# Side-chain replacements in a minibinder against a dioxygenase ferredoxin subunit

The target is the ferredoxin subunit of anthranilate 1,2-dioxygenase from Blastopirellula.

Target sequence: MFVPLARREDLLPHEVLFRVCGEEWIGLYQLGGQVFAIDARCPHAGALLTRGEVCDGVLSCPIHHWRFRLSDGKYLDEDAPRHDLRMFPIRVVDGQIEVDLPEA

Starting binder sequence: SLTEEFIRIVMMAYSAVFETNGSAEKIESYRERLKEVLERMEEEGDSPEIVEVLKRMKYALFEERDEEKVLDLLDEYYRLQ

Modelled complex:
């Protein structure tokens, strides 16, 4: 179900927005004008990824420094697809960033 | 686990306080649920260090209304894992 989580104009270059919707933790990022929505819980131990640094489209978990490519969630520290970051489908409608979240 | 239950509830409360401007009644309901979970943690002998971080997180959320401090304490919780 698509849920409005933020205005598009509030997502500035090089910044992240963190939102909680029900039990889902969502990070909103912009790369090259394109918006991405990630599960903000690190696959390693559940730490909040949106507190991590982003450099050249790579997000580093702030606790144990696992690295993810933001465009598709690919875990980068080794060839281990089971550690890829969960991504959510996203659309921009009437200036709102909407994210497709699981229903309870 | 009781600690995971606490984190789930406190972050729903975080959303109500900082993101959606939830009603005072809804926010108080979360506060009471979190108090109960903390009491159960103490009864079951959960780590005192973890329990202290979670108590500080609850205080930062409901008494101080300090969003950044809540997130700092969440980071501290995960460093203890």
């Amino acid at each position: 179900m698509f849920v409005p989580l933020a205005r598009r104009e509030d997502l500035l270059p090089h910044e992240v927005l963190f939102r909680v919707c029900g039990e889902e933790w969502i990070g909103l990022y912009q790369l090259g004008g394109q918006v991405f929505a990630i599960d903000a819980r690190c696959p390693h131990a559940g730490a909040l990824l949106t507190r991590g640094e982003v450099c050249d489209g790579v997000l580093s978990c702030p606790i144990h420094h696992w690295r993810f490519r933001l465009s598709d969630g690919k875990y980068l520290d080794e060839d281990a697809p089971r550690h890829d970051l969960r991504m959510f489908p996203i659309r921009v409608v009437d200036g709102q960033i909407e994210v497709d979240l699981p229903e309870a | 686990s009781l600690t995971e239950e606490f984190i789930r509830i406190v972050m729903m409360a975080y959303s109500a306080v900082f993101e959606t401007n939830g009603s005072a009644e809804k926010i108080e309901s979360y506060r009471e649920r979190l108090k109960e979970v903390l009491e159960r943690m103490e009864e079951e002998g959960d780590s005192p260090e973890i329990v202290e971080v979670l108590k500080r997180m609850k205080y930062a959320l409901f008494e101080e209304r300090d969003e950044e401090k809540v997130l700092d304490l969440l980071d501290e919780y995960y460093r203890l894992q």

All structures and changes in binding described here come from prediction, not measurement.

## Along helices 1 and 4

The first trial changes binder Arg8 to Met, Glu19 to Ser, Leu74 to Phe and Tyr78 to Arg: predicted binding deteriorates sharply versus the starting design, which remains the current lead. On helix 1, Met8 gives up the salt bridge to target Glu23, and Ser19 loses the hydrogen bond to the backbone of target Val20. On helix 4, Phe74 keeps the leucine's partners, while Arg78 still bonds to the backbone of target Gly46 but leaves target Trp25 and Ala47. Any of these losses may contribute.

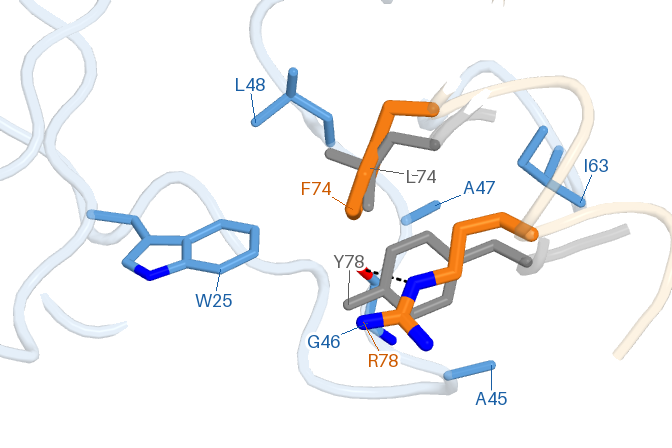
Binder Tyr78 to Arg and Leu74 to Phe, with old side chains in gray, new ones in orange, and target residues including Trp25, Gly46 and Leu48 in blue. Each close-up shows one of several predicted models, with close polar atoms joined by dashes; the text follows the consensus of the predictions, so the two can differ.

In the second trial, changing binder Glu68 to Gln and Leu71 to Trp badly hurts predicted binding. In the current lead, Glu68 forms a salt bridge with target Arg51, and Leu71 rests against the same arginine. The variant cannot be placed reliably, so lost charge and excess bulk are only possible causes.

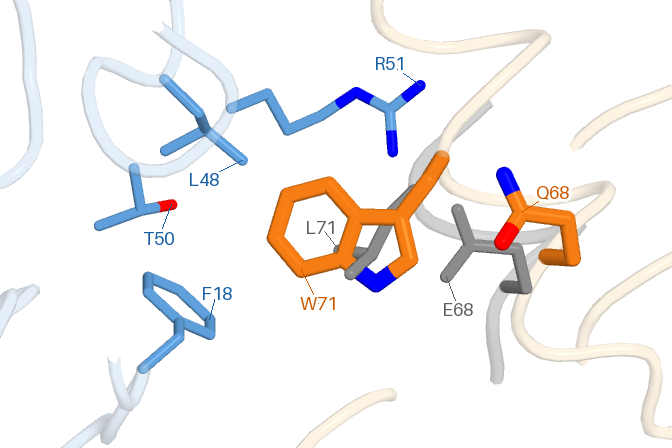
Binder Leu71 to Trp and Glu68 to Gln beside target Phe18, Leu48 and Arg51.

With binder Glu19 to Lys, Leu71 to Phe, Asp72 to Glu and Leu74 to Met in the third trial, modelled binding suffers greatly. Phe71 adds contact with target Phe18 and Leu48, and Met74 stays against target Trp25 and Leu48. However, Lys19 brings a positive charge close to target Arg19, and Glu72 fails to keep the aspartate's salt bridge to target Arg51. The electrostatic costs plausibly outweigh the added packing.

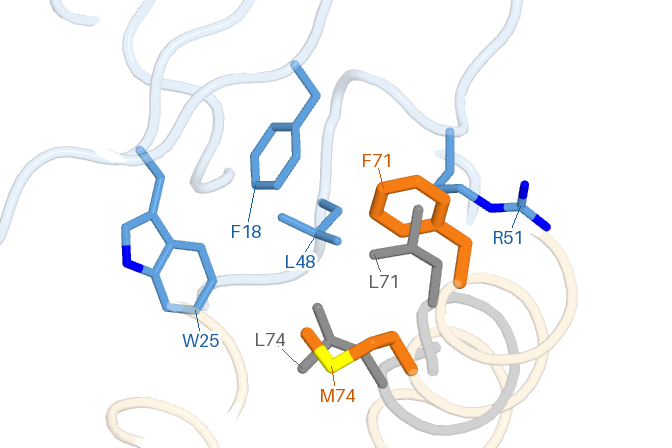
Binder Leu71 to Phe and Leu74 to Met with target Phe18, Trp25, Leu48 and Arg51.

The fourth trial's binder carries Glu39 to Asp, Ile50 to Val, Val51 to Ile and Arg79 to Ala; its predicted binding is diminished. Only position 79 has a steady partner, target Ile63, which alanine scarcely reaches. Binder Asp75 also loses touch with that isoleucine. Reduced cover of this nonpolar side chain may explain the decline, although the other replacements could act through the fold.

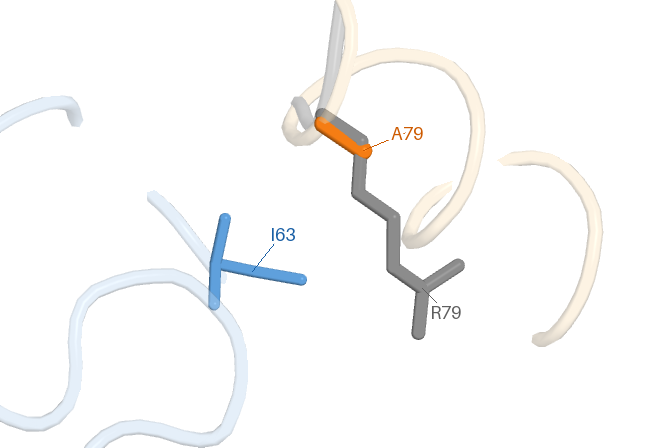
Binder Arg79 to Ala next to target Ile63.

## Around the target's Arg51 and Glu23

The fifth trial changes binder Glu68 to Arg, Leu71 to Ala, Asp72 to Ala and Arg79 to Ile: computed binding falls far below that of the current lead. No dependable model of the complex emerges. Glu68 and Asp72 ordinarily pair with target Arg51, so reversing one charge and deleting the other probably removes much of the attraction there.

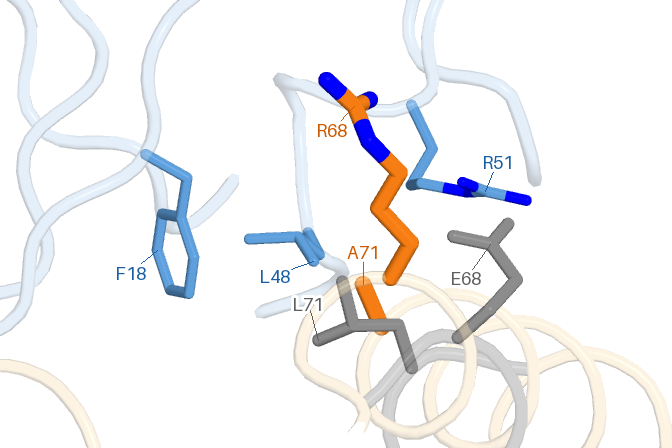
Binder Leu71 to Ala and Glu68 to Arg near target Phe18, Leu48 and Arg51.

In the sixth trial, the combination of binder Arg8 to Tyr, Glu19 to Lys, Asp75 to Ser and Tyr78 to Met is predicted to hurt binding severely. It removes the charges that pair with target Glu23 and Arg51, along with the ring lying against target Trp25, Gly46 and Ala47. The variant's placement is uncertain, so its new contacts cannot be read.

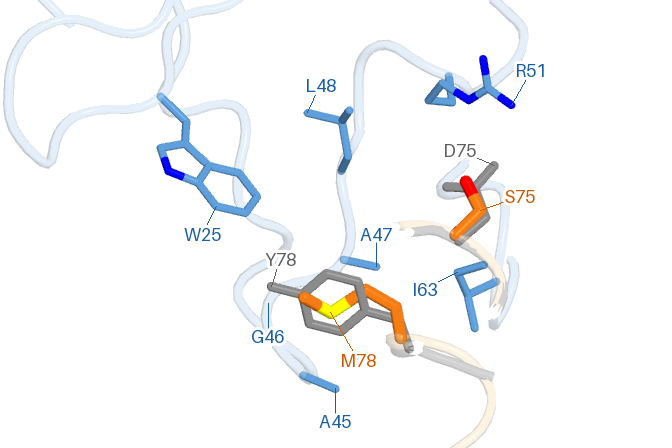
Binder Tyr78 to Met and Asp75 to Ser, overlaid on the earlier design's pose, with target Trp25, Gly46, Arg51 and Ile63.

For the seventh trial's binder replacements, Arg8 to Met, Glu19 to Tyr, Leu71 to Phe and Arg79 to His, predicted binding is essentially unaffected, and the current lead stands. Met8 touches target Glu23 without a salt bridge, Tyr19 keeps target Arg19 but loses Val20, and His79 stays on target Ile63. Phe71 extends from target Arg51 to Phe18 and Leu48, and this nonpolar packing may offset the lost polar bonds.

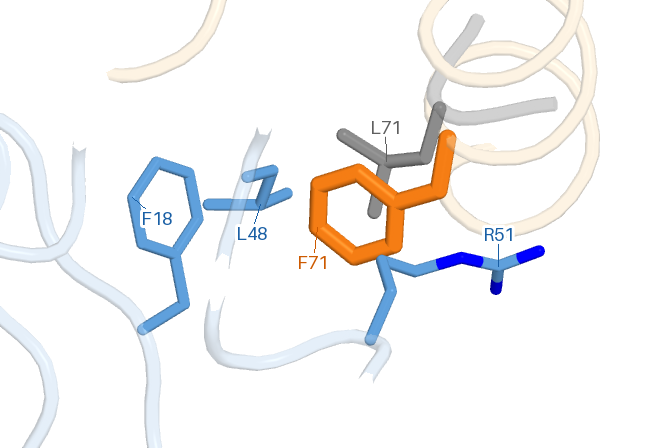
Binder Leu71 to Phe with target Phe18, Leu48 and Arg51.

## The target's Trp25 and Leu48 surface

The eighth trial's binder carries Arg8 to Lys, Leu71 to Lys, Asp72 to Glu and Leu74 to Val; expected binding is greatly diminished. Its position on the target is unresolved. By inference from the old contacts, Lys71 could repel target Arg51, and the shorter Val74 could fall short of target Trp25 and Leu48.

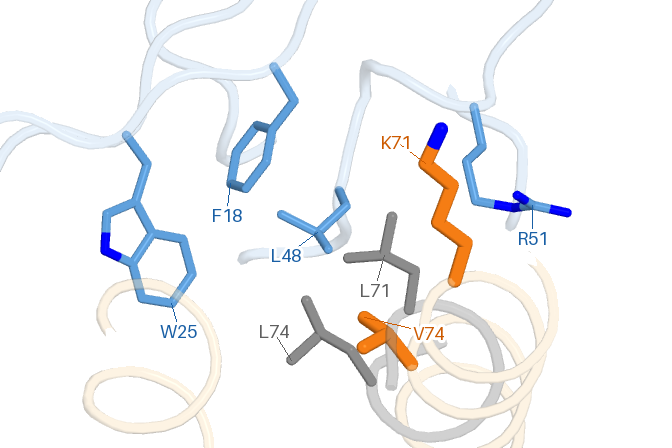
Binder Leu71 to Lys and Leu74 to Val beside target Phe18, Trp25, Leu48 and Arg51.

The ninth trial changes binder Glu68 to Gln and Leu74 to Phe: predicted binding deteriorates steeply versus the current lead. Neutral Gln68 only grazes target Arg51, the glutamate's salt-bridge partner. Phe74 still meets target Trp25 and Leu48, but binder Tyr78 loses target Trp25 and binder Met12 loses target Gly22. Either the missing charge or a shift imposed by the larger ring could be responsible.

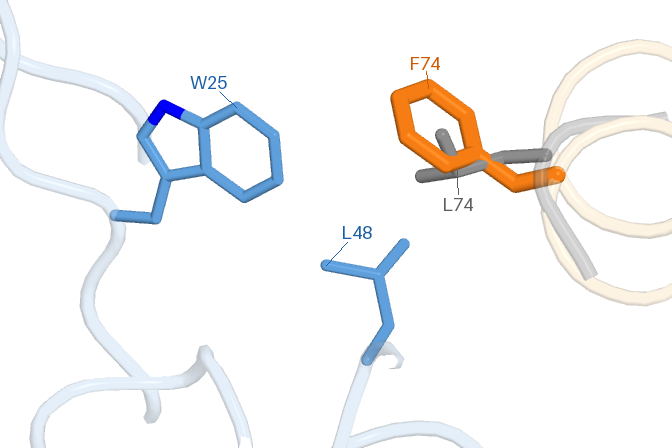
Binder Leu74 to Phe with target Trp25 and Leu48.

In the tenth trial, changing binder Ile7 to Gln, Glu19 to Pro, Glu68 to Arg and Leu74 to Phe does great harm to modelled binding. No trustworthy arrangement is found. Gln7 puts a polar group where isoleucine touches target Trp25, proline may distort helix 1, and Arg68 would be expected to repel target Arg51.

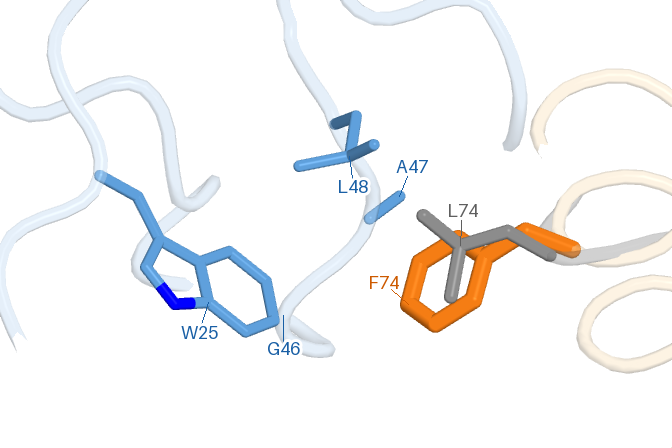
Binder Leu74 to Phe near target Trp25, Gly46, Ala47 and Leu48.

## The target's Gly46 loop and the strand from Phe18 to Val20

With binder Glu19 to Asp, Val37 to Ile, Glu39 to Asp and Tyr78 to His in the eleventh trial, predicted binding improves, and all four replacements pass into the current lead. His78 preserves the hydrogen bond to the backbone of target Gly46 and the contact with Ala47, while exchanging target Trp25 for Ile63. Asp19 remains against target Arg19 but loses the bond to Val20, and binder positions 37 and 39 have no steady target contact. The compact polar ring may suit the loop better, but its contribution is not isolated.

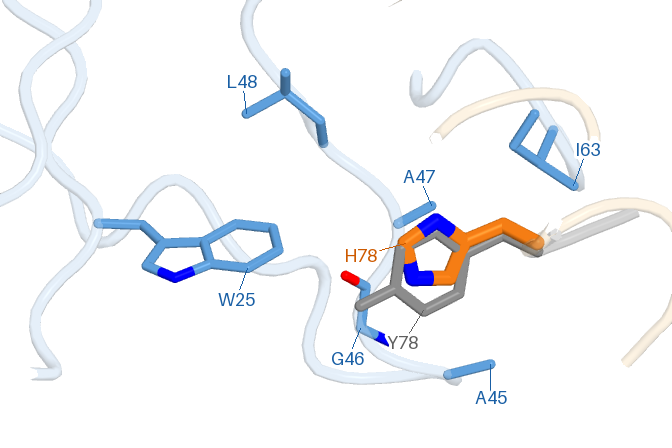
Binder Tyr78 to His with target Trp25, Gly46, Ala47 and Ile63.

The twelfth trial's binder carries Met11 to Leu, Asp19 to Glu, Leu71 to Lys and Asp75 to Glu; computed binding is much diminished. In the current lead, Met11 lies against target Phe18, Val20 and Trp25, where branched leucine may fit less easily. Lys71 again introduces positive charge at a position facing target Arg51. Without a reliable complex, both explanations remain tentative.

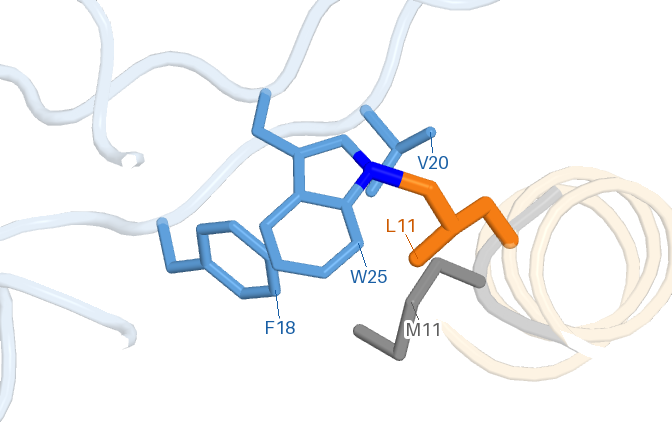
Binder Met11 to Leu among target Phe18, Val20 and Trp25.

The thirteenth trial changes binder Ser15 to Asn, Asp19 to Tyr, Glu68 to Leu and His78 to Leu: predicted binding drops far below that of the current lead. Asn15 retains the serine's bond to the backbone of target Val20, and Tyr19 gains a hydrogen bond to target Arg19. Leu68, however, abandons target Arg51, and Leu78 trades the bond to target Gly46 for contact with Leu48. These helix 4 losses seem the likelier cause.

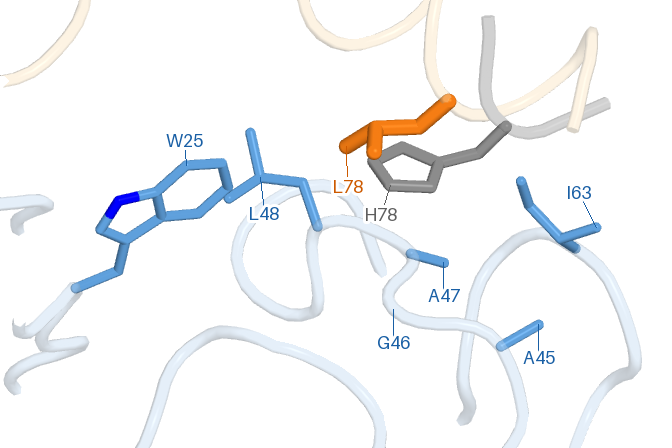
Binder His78 to Leu beside target Gly46, Ala47, Leu48 and Ile63.

In the fourteenth trial, changing binder Leu71 to Gln and His78 to Asp is expected to hurt binding heavily. Leucine lies against target Phe18 and Arg51, and histidine against target Gly46, Ala47 and Ile63. The variant has no well-defined placement, but an amide and a short acid probably cover these largely nonpolar surfaces poorly.

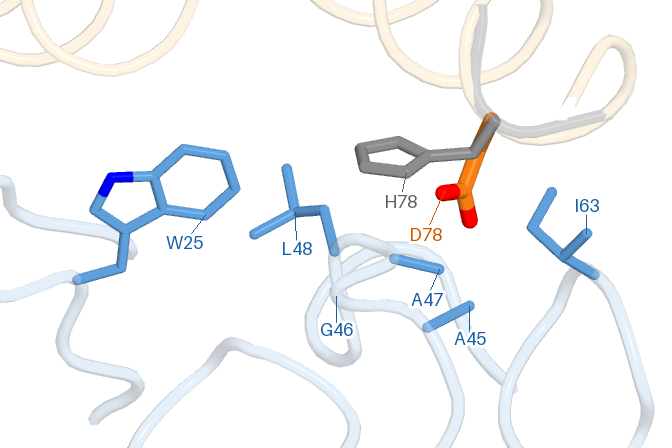
Binder His78 to Asp, superposed on the earlier design's pose, near target Gly46, Ala47 and Ile63.

With binder Glu68 to Gly, Leu71 to Tyr, Asp72 to Thr and Arg79 to Thr in the fifteenth trial, modelled binding suffers severely. The new contacts are too uncertain to interpret. As in the fifth trial, acids that pair with target Arg51 disappear, and glycine and threonine may also destabilize helix 4.

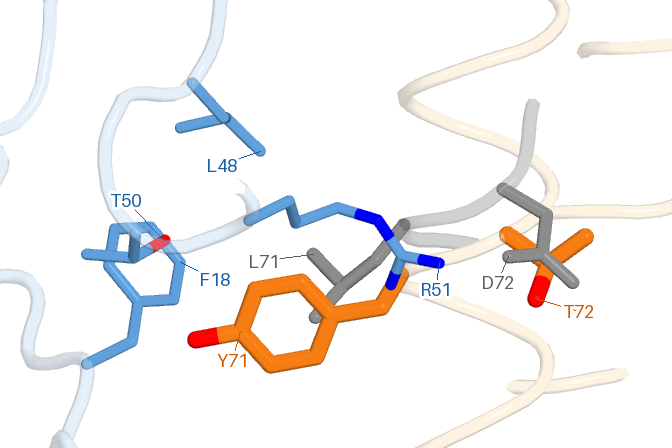
Binder Leu71 to Tyr and Asp72 to Thr with target Phe18, Leu48, Thr50 and Arg51.

The sixteenth trial's binder carries Asp19 to Gln and Gly22 to Ala; predicted binding is enhanced, and both replacements enter the current lead. Whereas Asp19 only rests on target Arg19, Gln19 also forms hydrogen bonds to the backbone of target Phe18 and Val20. Its longer reach and its amide, which both donates and accepts hydrogen bonds, plausibly suit this strand. Binder Ala22, in a loop, makes no steady target contact, though an indirect effect is possible.

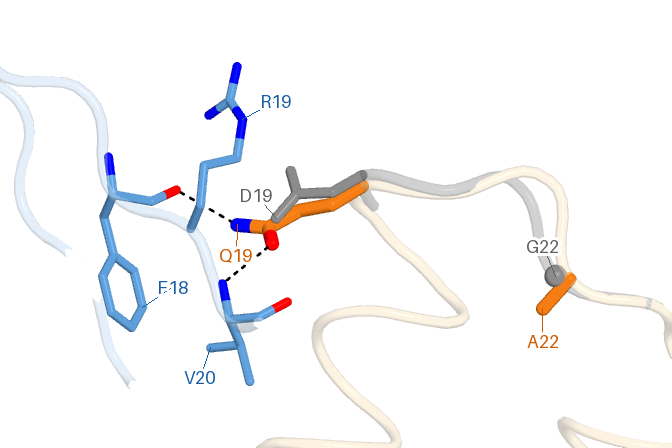
Binder Asp19 to Gln and Gly22 to Ala, shown with target Phe18, Arg19 and Val20.

## The interface as a whole

The design from the sixteenth trial is the best overall, with a confidently modelled interface and far better predicted binding than the start. It carries Glu19 to Gln, Gly22 to Ala, Val37 to Ile, Glu39 to Asp and Tyr78 to His.

Final binder sequence: SLTEEFIRIVMMAYSAVFQTNASAEKIESYRERLKEILDRMEEEGDSPEIVEVLKRMKYALFEERDEEKVLDLLDEYHRLQ

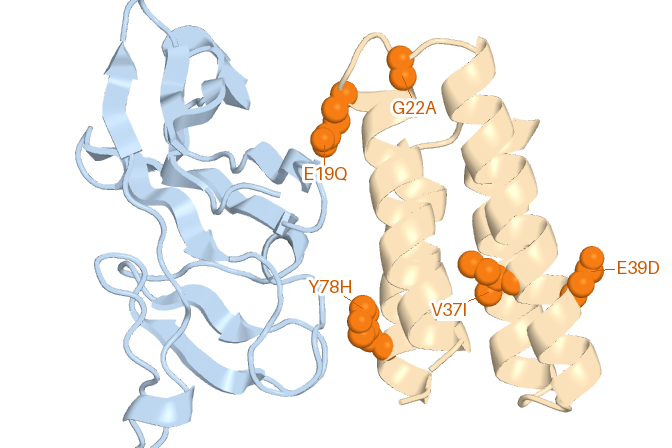
The final complex, with the target in pale blue, the binder in pale orange and side chains that differ from the start as orange spheres.

Because every trial combines replacements, preferences at single positions are inferences. On binder helix 1, the predictions favor nonpolar or aromatic side chains at Ile7, Met11 and Tyr14 against target Phe18 and Trp25, with Ser15 and Gln19 bonding to the target strand's backbone. The salt bridge from binder Arg8 to target Glu23 persists, although one variant does without it at no clear net cost.

On binder helix 4, they favor the acids Glu68, Asp72 and Asp75 around target Arg51, leucine or possibly phenylalanine at 71, and leucine at 74. Position 78 appears best served by a ring that can bond to target Gly46, such as histidine, and position 79 by a side chain large enough to reach target Ile63. The predictions disfavor designs that alter those acids, place lysine at 19 or 71 near the target's arginines, replace Leu74, or remove the ring at 78.